Side-chain swaps in a minibinder against FliW

A phenylalanine in a helix of the flagellar assembly factor FliW marked the site examined here. The site combined hydrophobic side chains with loops rich in glutamate and aspartate. An 88-residue minibinder met it through its N-terminal loop, the end of its first helix and the following loop, and its fourth helix. All structures and binding effects described here were computed, not measured.

Target sequence: MIIQTKYHGEVKIKEEQMINFSNGIPGFLDQKQFVILPLSEESPFLVLQSLKNAELGFIVSSPFLFFNQYEFDLDETVVEILEVEDANDVEVMVILTMESSIEKTTANLRAPIIVNRKNMKAKQVILHDSAYHTKHLLEVASSC

Starting binder sequence: SPWRFRRDLAMIVKPLRQLLERVPKMNPAFRAIARRAIEMIEGGASADELRRLAEELRREIERETDEMQRLNGFLILQMIEDAARKME

Each variant carried one or more swaps in the binder and was compared with the working design, the best obtained up to that point.

The first variant combined Arg4Met, Val23Glu and Leu75Phe. Arg4 had formed salt bridges with target Glu71 and Asp73, Val23 had touched target Glu42 and Pro44, and Leu75, in the fourth helix, had rested on target Pro44, Leu65 and Phe66. With these swaps in place, predicted binding fell sharply, and the starting design was kept. Met4 could not form the salt bridges, while Phe75 kept leucine's partners. Glu23 hydrogen-bonded to the backbone of target Ser43, but binder Lys25 lost its backbone bond to target Glu41. Removing a positive charge and adding a negative one near acidic loops may have hurt, although no swap was isolated.

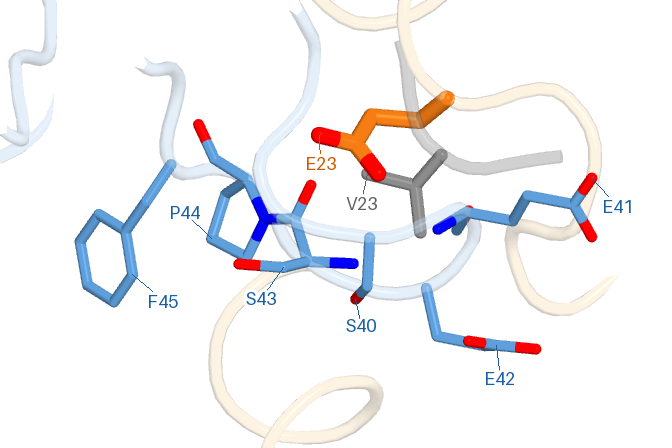
Val23Glu beside target Glu42, Ser43 and Pro44, with the old side chain in gray, the new one in orange and target residues in blue. Dashes in these pictures mark polar contacts in a single prediction; the description keeps to bonds found in a majority of the models.

The next variant paired Arg7Leu with Leu77Thr. Arg7, in the N-terminal loop, had touched target Phe64 and Asn68, hydrogen-bonding to the backbone of the former and to the latter. Leu77 had no stable target contact. This variant was predicted to bind better and became the working design. Leu7 kept both partners without the hydrogen bonds, and Thr77 stayed off the target. Binder Met79 and Asp82 gained contacts with target Leu65 and Asn68, respectively, suggesting a closer fit of the fourth helix that either swap could have caused.

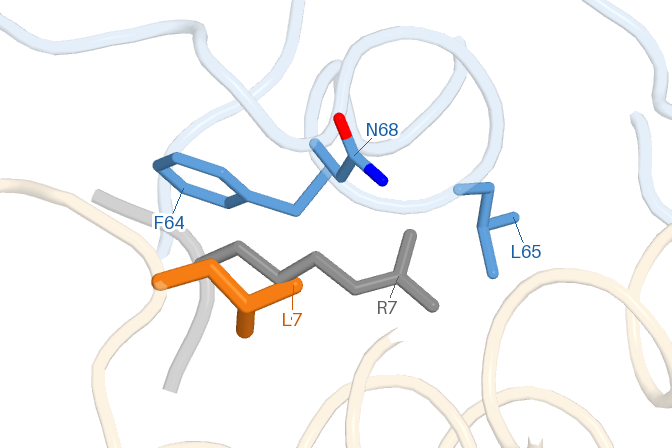
Arg7Leu with target Phe64, Leu65 and Asn68.

Met11Ile and Lys25Arg were introduced together. Met11, in the first helix, had only grazed target Asn88. Lys25 had touched target Glu41 and Glu42, forming a backbone hydrogen bond and a salt bridge with Glu41. In comparison to the working design, this binder showed a large loss of predicted affinity and was dropped. Arg25 reproduced lysine's interactions, but Ile11 made no stable contact, and binder Lys14 lost a hydrogen bond to the backbone of target Val90. The beta-branched isoleucine may have shifted the first helix, though these small contact changes did not explain so large a loss.

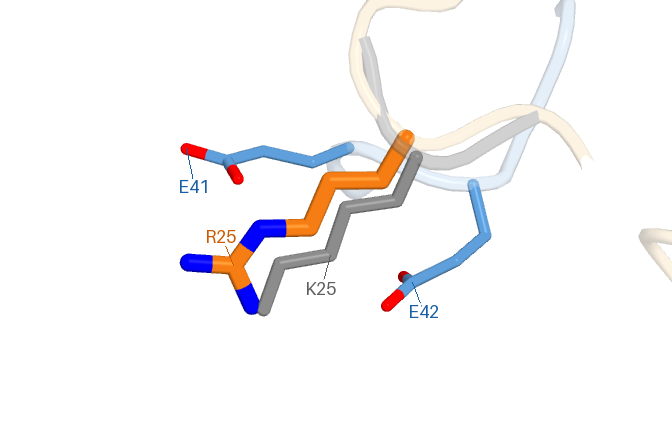
Lys25Arg with target Glu41 and Glu42.

Gln78Asp was tested alone. Gln78, in the fourth helix, had touched target Val140 and Ala141 and hydrogen-bonded to the backbone of Glu139 and Ala141. The swap was expected to improve binding and was carried forward. Asp78 bonded to the backbone of target Ala141 and Ser142 and to the serine's side chain, while binder Phe74 and Leu75 gained contacts with the same C-terminal stretch. A shorter hydrogen-bond acceptor probably let this stretch settle closer to the helix.

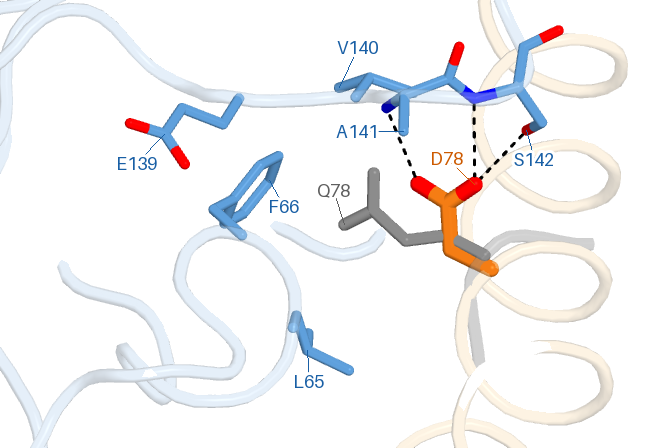
Gln78Asp with target Glu139, Val140, Ala141 and Ser142.

Ser1Tyr, Leu75Phe and Thr77Ser followed. Ser1 had brushed target Asp73, Leu75 had rested on target Pro44, Phe66 and Val140, and Thr77 had by now reached target Ser142. Grafting these swaps onto the working design greatly loosened its modelled grip, and they were discarded. Tyr1 lay against Asp73 and bonded to the backbone of target Leu74, but binder Arg4 lost its salt bridge to target Glu71. Phe75 traded Val140 for Leu65, and Ser77 lost contact. Both variants containing Phe75 had fared badly and lacked that salt bridge, so either a crowding ring or the missing charge pair could have contributed.

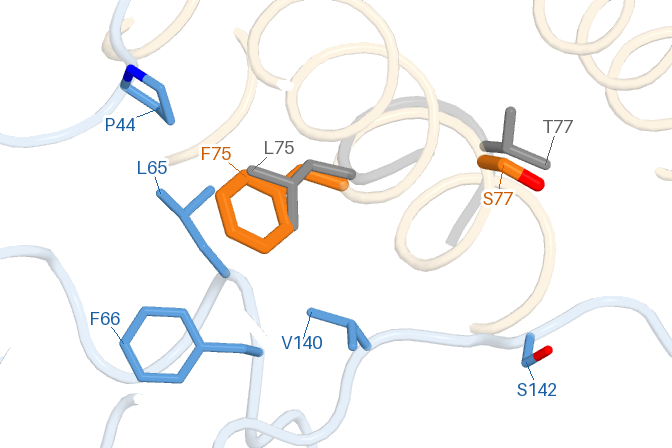
Leu75Phe and Thr77Ser with target Pro44, Leu65, Phe66, Val140 and Ser142.

Arg6Lys changed a loop residue that had formed a salt bridge with target Glu71. With Lys6 in place, predicted binding stayed level, and the working design was retained. Lysine still touched Glu71 without the salt bridge, which suggested that this particular pairing contributed little.

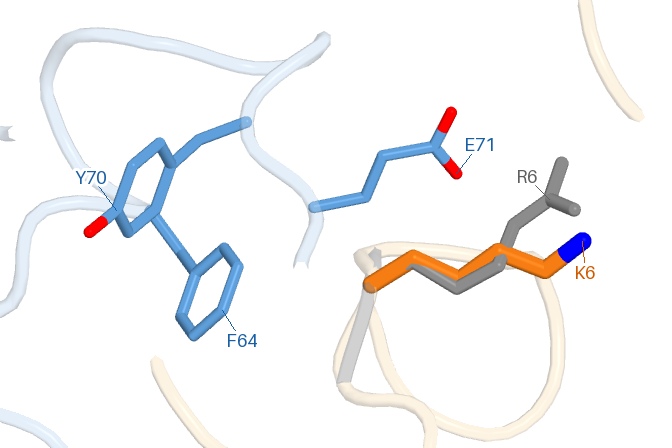
Arg6Lys with target Phe64, Tyr70 and Glu71.

Pro15Leu, Leu75Ile and Asp82Gln came next. Pro15, in the first helix, had only skimmed target Phe64 and Leu65. Leu75 had contacted target Pro44, Phe66 and Val140, and Asp82 had touched target Asn68. The variant was predicted to bind better and became the working design. Leu15 packed against Phe64 and Leu65, Ile75 traded Val140 for Leu65, and Gln82 stayed on Asn68. Binder Met11 and Leu19 also joined this hydrophobic patch. Fuller coverage of the patch and removal of a proline from the helix were plausible reasons, but the three contributions could not be separated.

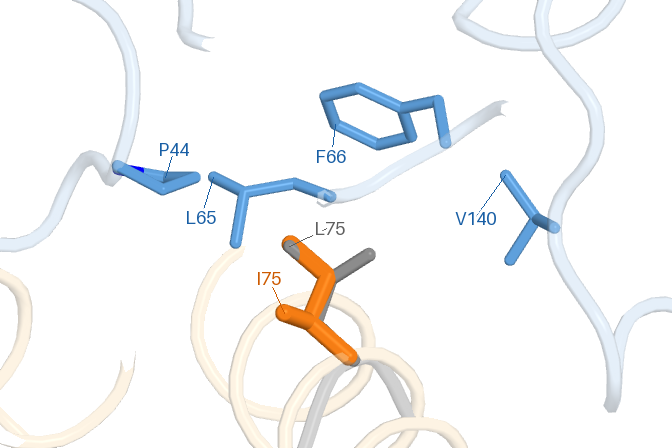
Leu75Ile with target Pro44, Leu65, Phe66 and Val140.

Phe5Gln was paired with Leu71Ile. Phe5 had shared a backbone hydrogen bond with target Phe72 and nestled among Phe72, Leu74, Ala87, Val90 and Val92. Binder Leu71, in the fourth helix, had touched target Phe45, Ile102 and Val140. In comparison to the working design, predicted affinity was essentially unchanged, and neither swap was kept. Gln5 preserved the backbone bond but touched only Phe72 and Val92, and Ile71 reached only Ile102. The contacts did not explain why so much hydrophobic packing could be spared.

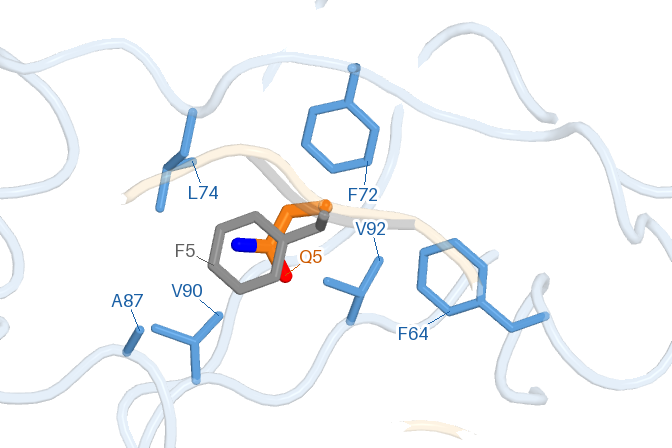
Phe5Gln with target Phe72, Leu74, Ala87, Val90 and Val92.

Leu15Val shortened the side chain lying on target Phe64 and Leu65. It was expected to leave binding about as it was and was not adopted. Val15 touched only Leu65, and binder Leu19 lost its contact with that residue. Leucine's full reach was apparently unnecessary here.

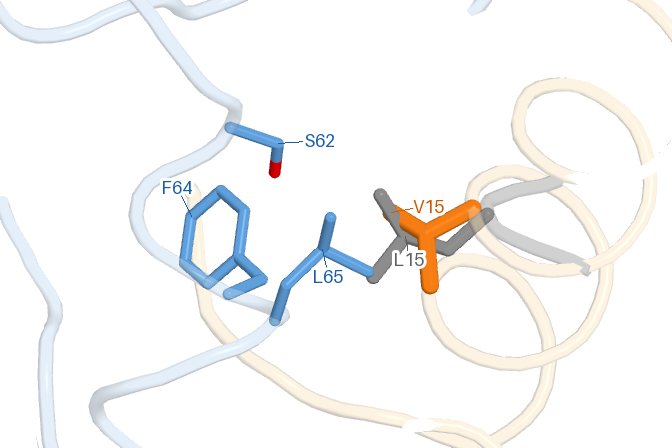
Leu15Val with target Ser62, Phe64 and Leu65.

Another variant combined Trp3Tyr, Arg6His and Lys25Arg. Trp3 had lain against target Leu74, Val79, Val84, Asp86 and Ala87, with a backbone bond to Leu74 and a hydrogen bond to Glu76. Arg6 had touched target Glu71, and Lys25 had held target Glu41 and Glu42. Grafting in these swaps left the modelled grip about the same, so none was retained. Tyr3 kept the backbone bond and most of the packing, and bonded to the backbone of target Val84. His6 stayed on Glu71, and Arg25 kept its backbone bond without a salt bridge. This tolerance of Arg25 pointed to Met11Ile in the earlier loss, although the backgrounds differed.

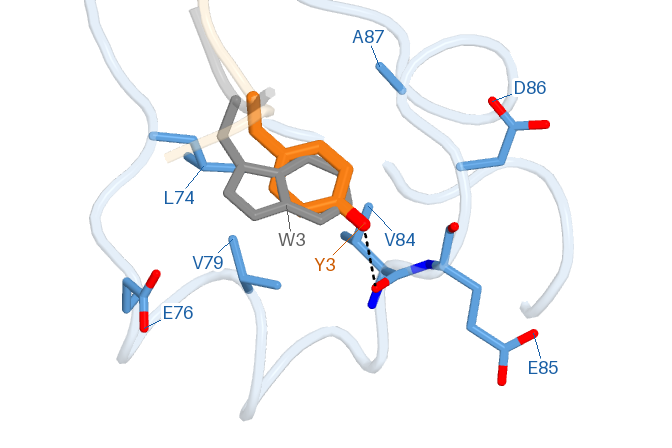
Trp3Tyr with target Leu74, Glu76, Val79, Val84 and Ala87.

Trp3Tyr and Lys25Arg were then combined with Gln82Asp. Trp3 and Lys25 had the contacts just described, and Gln82 had touched target Asn68. With all three in place, predicted binding stayed level, and the working design stood. Tyr3 bonded to the backbone of target Glu85, Arg25 formed a salt bridge with Glu42 instead of Glu41, and Asp82 took over a hydrogen bond to Asn68 from binder Asp78. Polar partners seemed interchangeable, and Gln82 looked an unlikely source of the earlier gain.

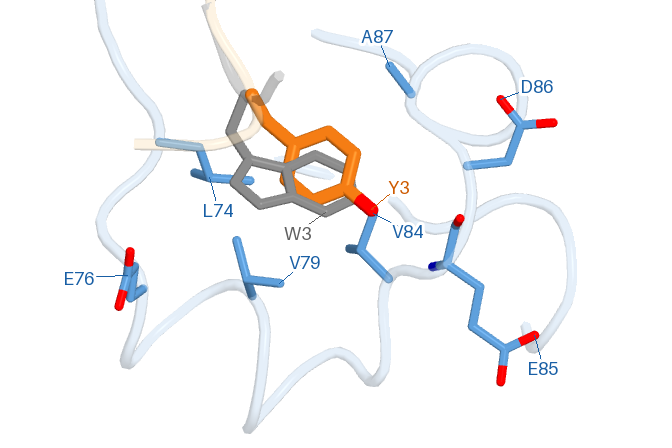
Trp3Tyr with target Leu74, Val79, Val84, Glu85 and Asp86.

Leu7Arg was paired with Phe74Trp. Leu7 had touched target Phe64 and Asn68, and binder Phe74 had touched target Val140 and Ser142. The variant was predicted to bind about as well and was set aside. Arg7 regained its bond to the Phe64 backbone, and Trp74 spread over target Glu139, Val140, Ala141 and Cys144. Unless the swaps offset each other, neither leucine at position 7 nor wider coverage of the target's C-terminal stretch mattered much in this background.

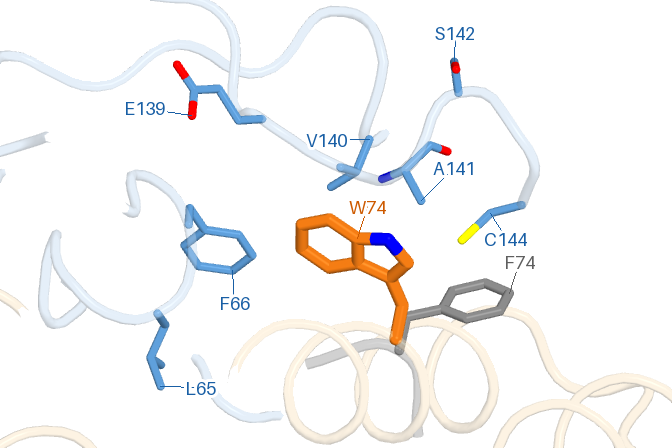
Phe74Trp with target Glu139, Val140, Ala141, Ser142 and Cys144.

Trp3Arg and Arg6Lys both altered the N-terminal loop, where Trp3 had covered the patch around target Val79 and Val84 and Arg6 had touched target Glu71. In comparison to the working design, this binder showed no real change in predicted affinity and was not kept. Arg3 preserved the backbone bond to target Leu74, packed only against Val79 and formed a salt bridge with Glu76, while Lys6 stayed on Glu71. The charge pair may have compensated for the lost ring.

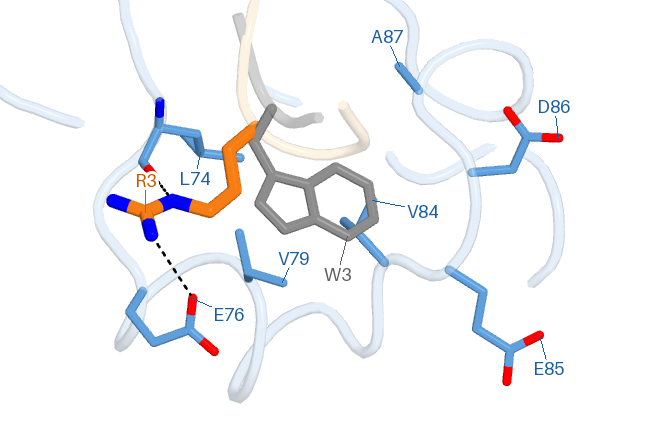
Trp3Arg with target Leu74, Glu76, Val79 and Val84.

Leu71Lys put a charge where leucine had touched target Phe45, Ile102 and Val140. The swap was expected to leave binding much as it was, and leucine stayed. Lys71 touched only Ile102, and binder Leu19 and Met68 lost contact with target Pro44. As with isoleucine, the tolerance suggested that this position added little.

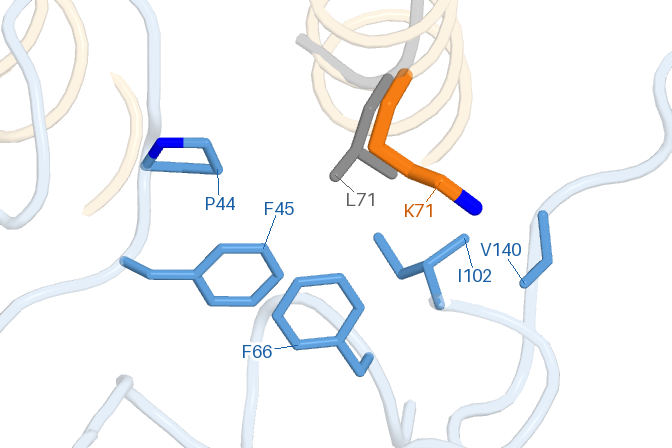
Leu71Lys with target Pro44, Phe45, Ile102 and Val140.

Phe5Tyr, Leu7Lys and Asp78Asn were applied together. Phe5 had occupied the pocket beside target Phe72, and Leu7 had touched target Phe64 and Asn68. Asp78 by now bonded to target Asn68 and touched Ala141. Grafting these swaps onto the working design left its modelled grip about the same, and they were not carried forward. Tyr5 kept the pocket contacts and added a bond to the backbone of target Ala87. Lys7 bonded to Asn68 and the Phe64 backbone, whereas Asn78 only grazed Asn68. The new bonds may have balanced the lost one, or aspartate's earlier advantage may have come from its shortness more than its charge.

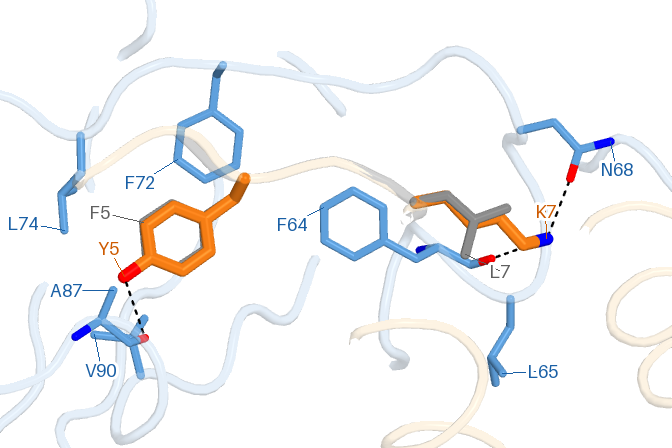
Phe5Tyr and Leu7Lys with target Phe64, Asn68, Phe72, Leu74 and Ala87.

Arg6Lys was also tried with Met26Gln. Arg6 had touched target Glu71, and Met26, in the loop after the first helix, had brushed target Glu41. With both in place, predicted binding stayed level, and the working design was retained. Each new residue kept its predecessor's contact, consistent with peripheral roles.

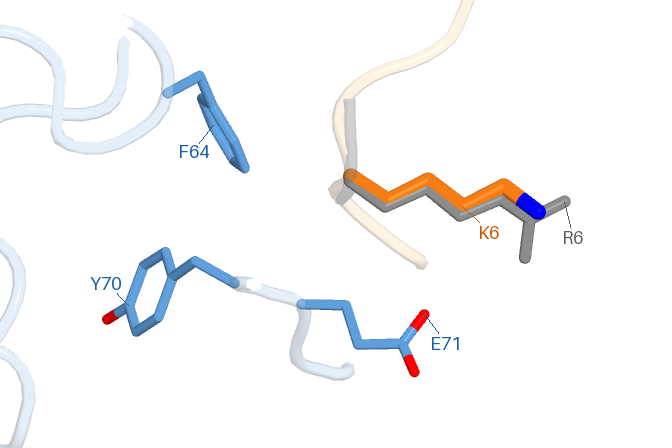
Arg6Lys with target Phe64, Tyr70 and Glu71.

A further variant combined Trp3Tyr, Ala47Gly and Phe74Lys. Trp3 had covered the patch around target Val79, Ala47 in the third helix had no stable target contact, and Phe74 had touched target Val140 and Ser142. The variant was predicted to bind about as well and was not adopted. Tyr3 bonded to the backbone of target Val84 and Glu85, Gly47 remained off the interface, and Lys74 still touched Val140. An aromatic ring at binder position 74 thus appeared dispensable.

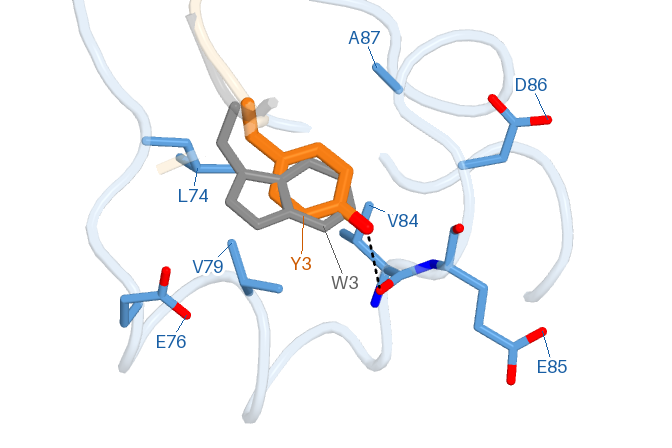
Trp3Tyr with target Leu74, Val79, Val84, Glu85 and Ala87.

The best design overall carried Arg7Leu, Pro15Leu, Leu75Ile, Leu77Thr, Gln78Asp and Asp82Gln. It was predicted to bind far better than the starting design, with a confidently modelled interface.

Final binder sequence: SPWRFRLDLAMIVKLLRQLLERVPKMNPAFRAIARRAIEMIEGGASADELRRLAEELRREIERETDEMQRLNGFIITDMIEQAARKME

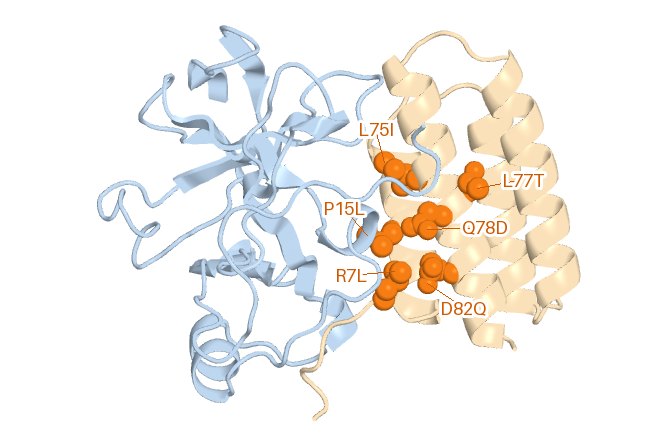
The final complex, with the target in pale blue, the binder in pale orange and side chains that differ from the start as orange spheres.

The predictions favored a binder that covered target Pro44, Phe64, Leu65 and Phe66 with nonaromatic hydrophobic side chains: methionine at positions 11 and 79, leucine or valine at 15, leucine at 19 and isoleucine at 75. They also favored a short polar residue at 78, where aspartate gave the only gain traceable to a single swap.

Backbone hydrogen bonds from binder positions 3, 5 and 25 to target Leu74, Phe72 and Glu41 appeared to anchor the loops. Aromatic residues at 3 and 5 gave the fullest packing but were not required. Among the acidic target residues, the favored designs kept Arg4 beside Glu71 and Asp73 and a basic residue at 25. Binder positions 6, 7, 71, 74 and 82 tolerated varied chemistry.

The predictions disfavored variants containing Phe75 or Ile11, and those that broke the salt bridge between Arg4 and target Glu71, including one that also placed glutamate at 23. Because each of these losses involved several swaps, they identified changes to treat with caution rather than individual causes.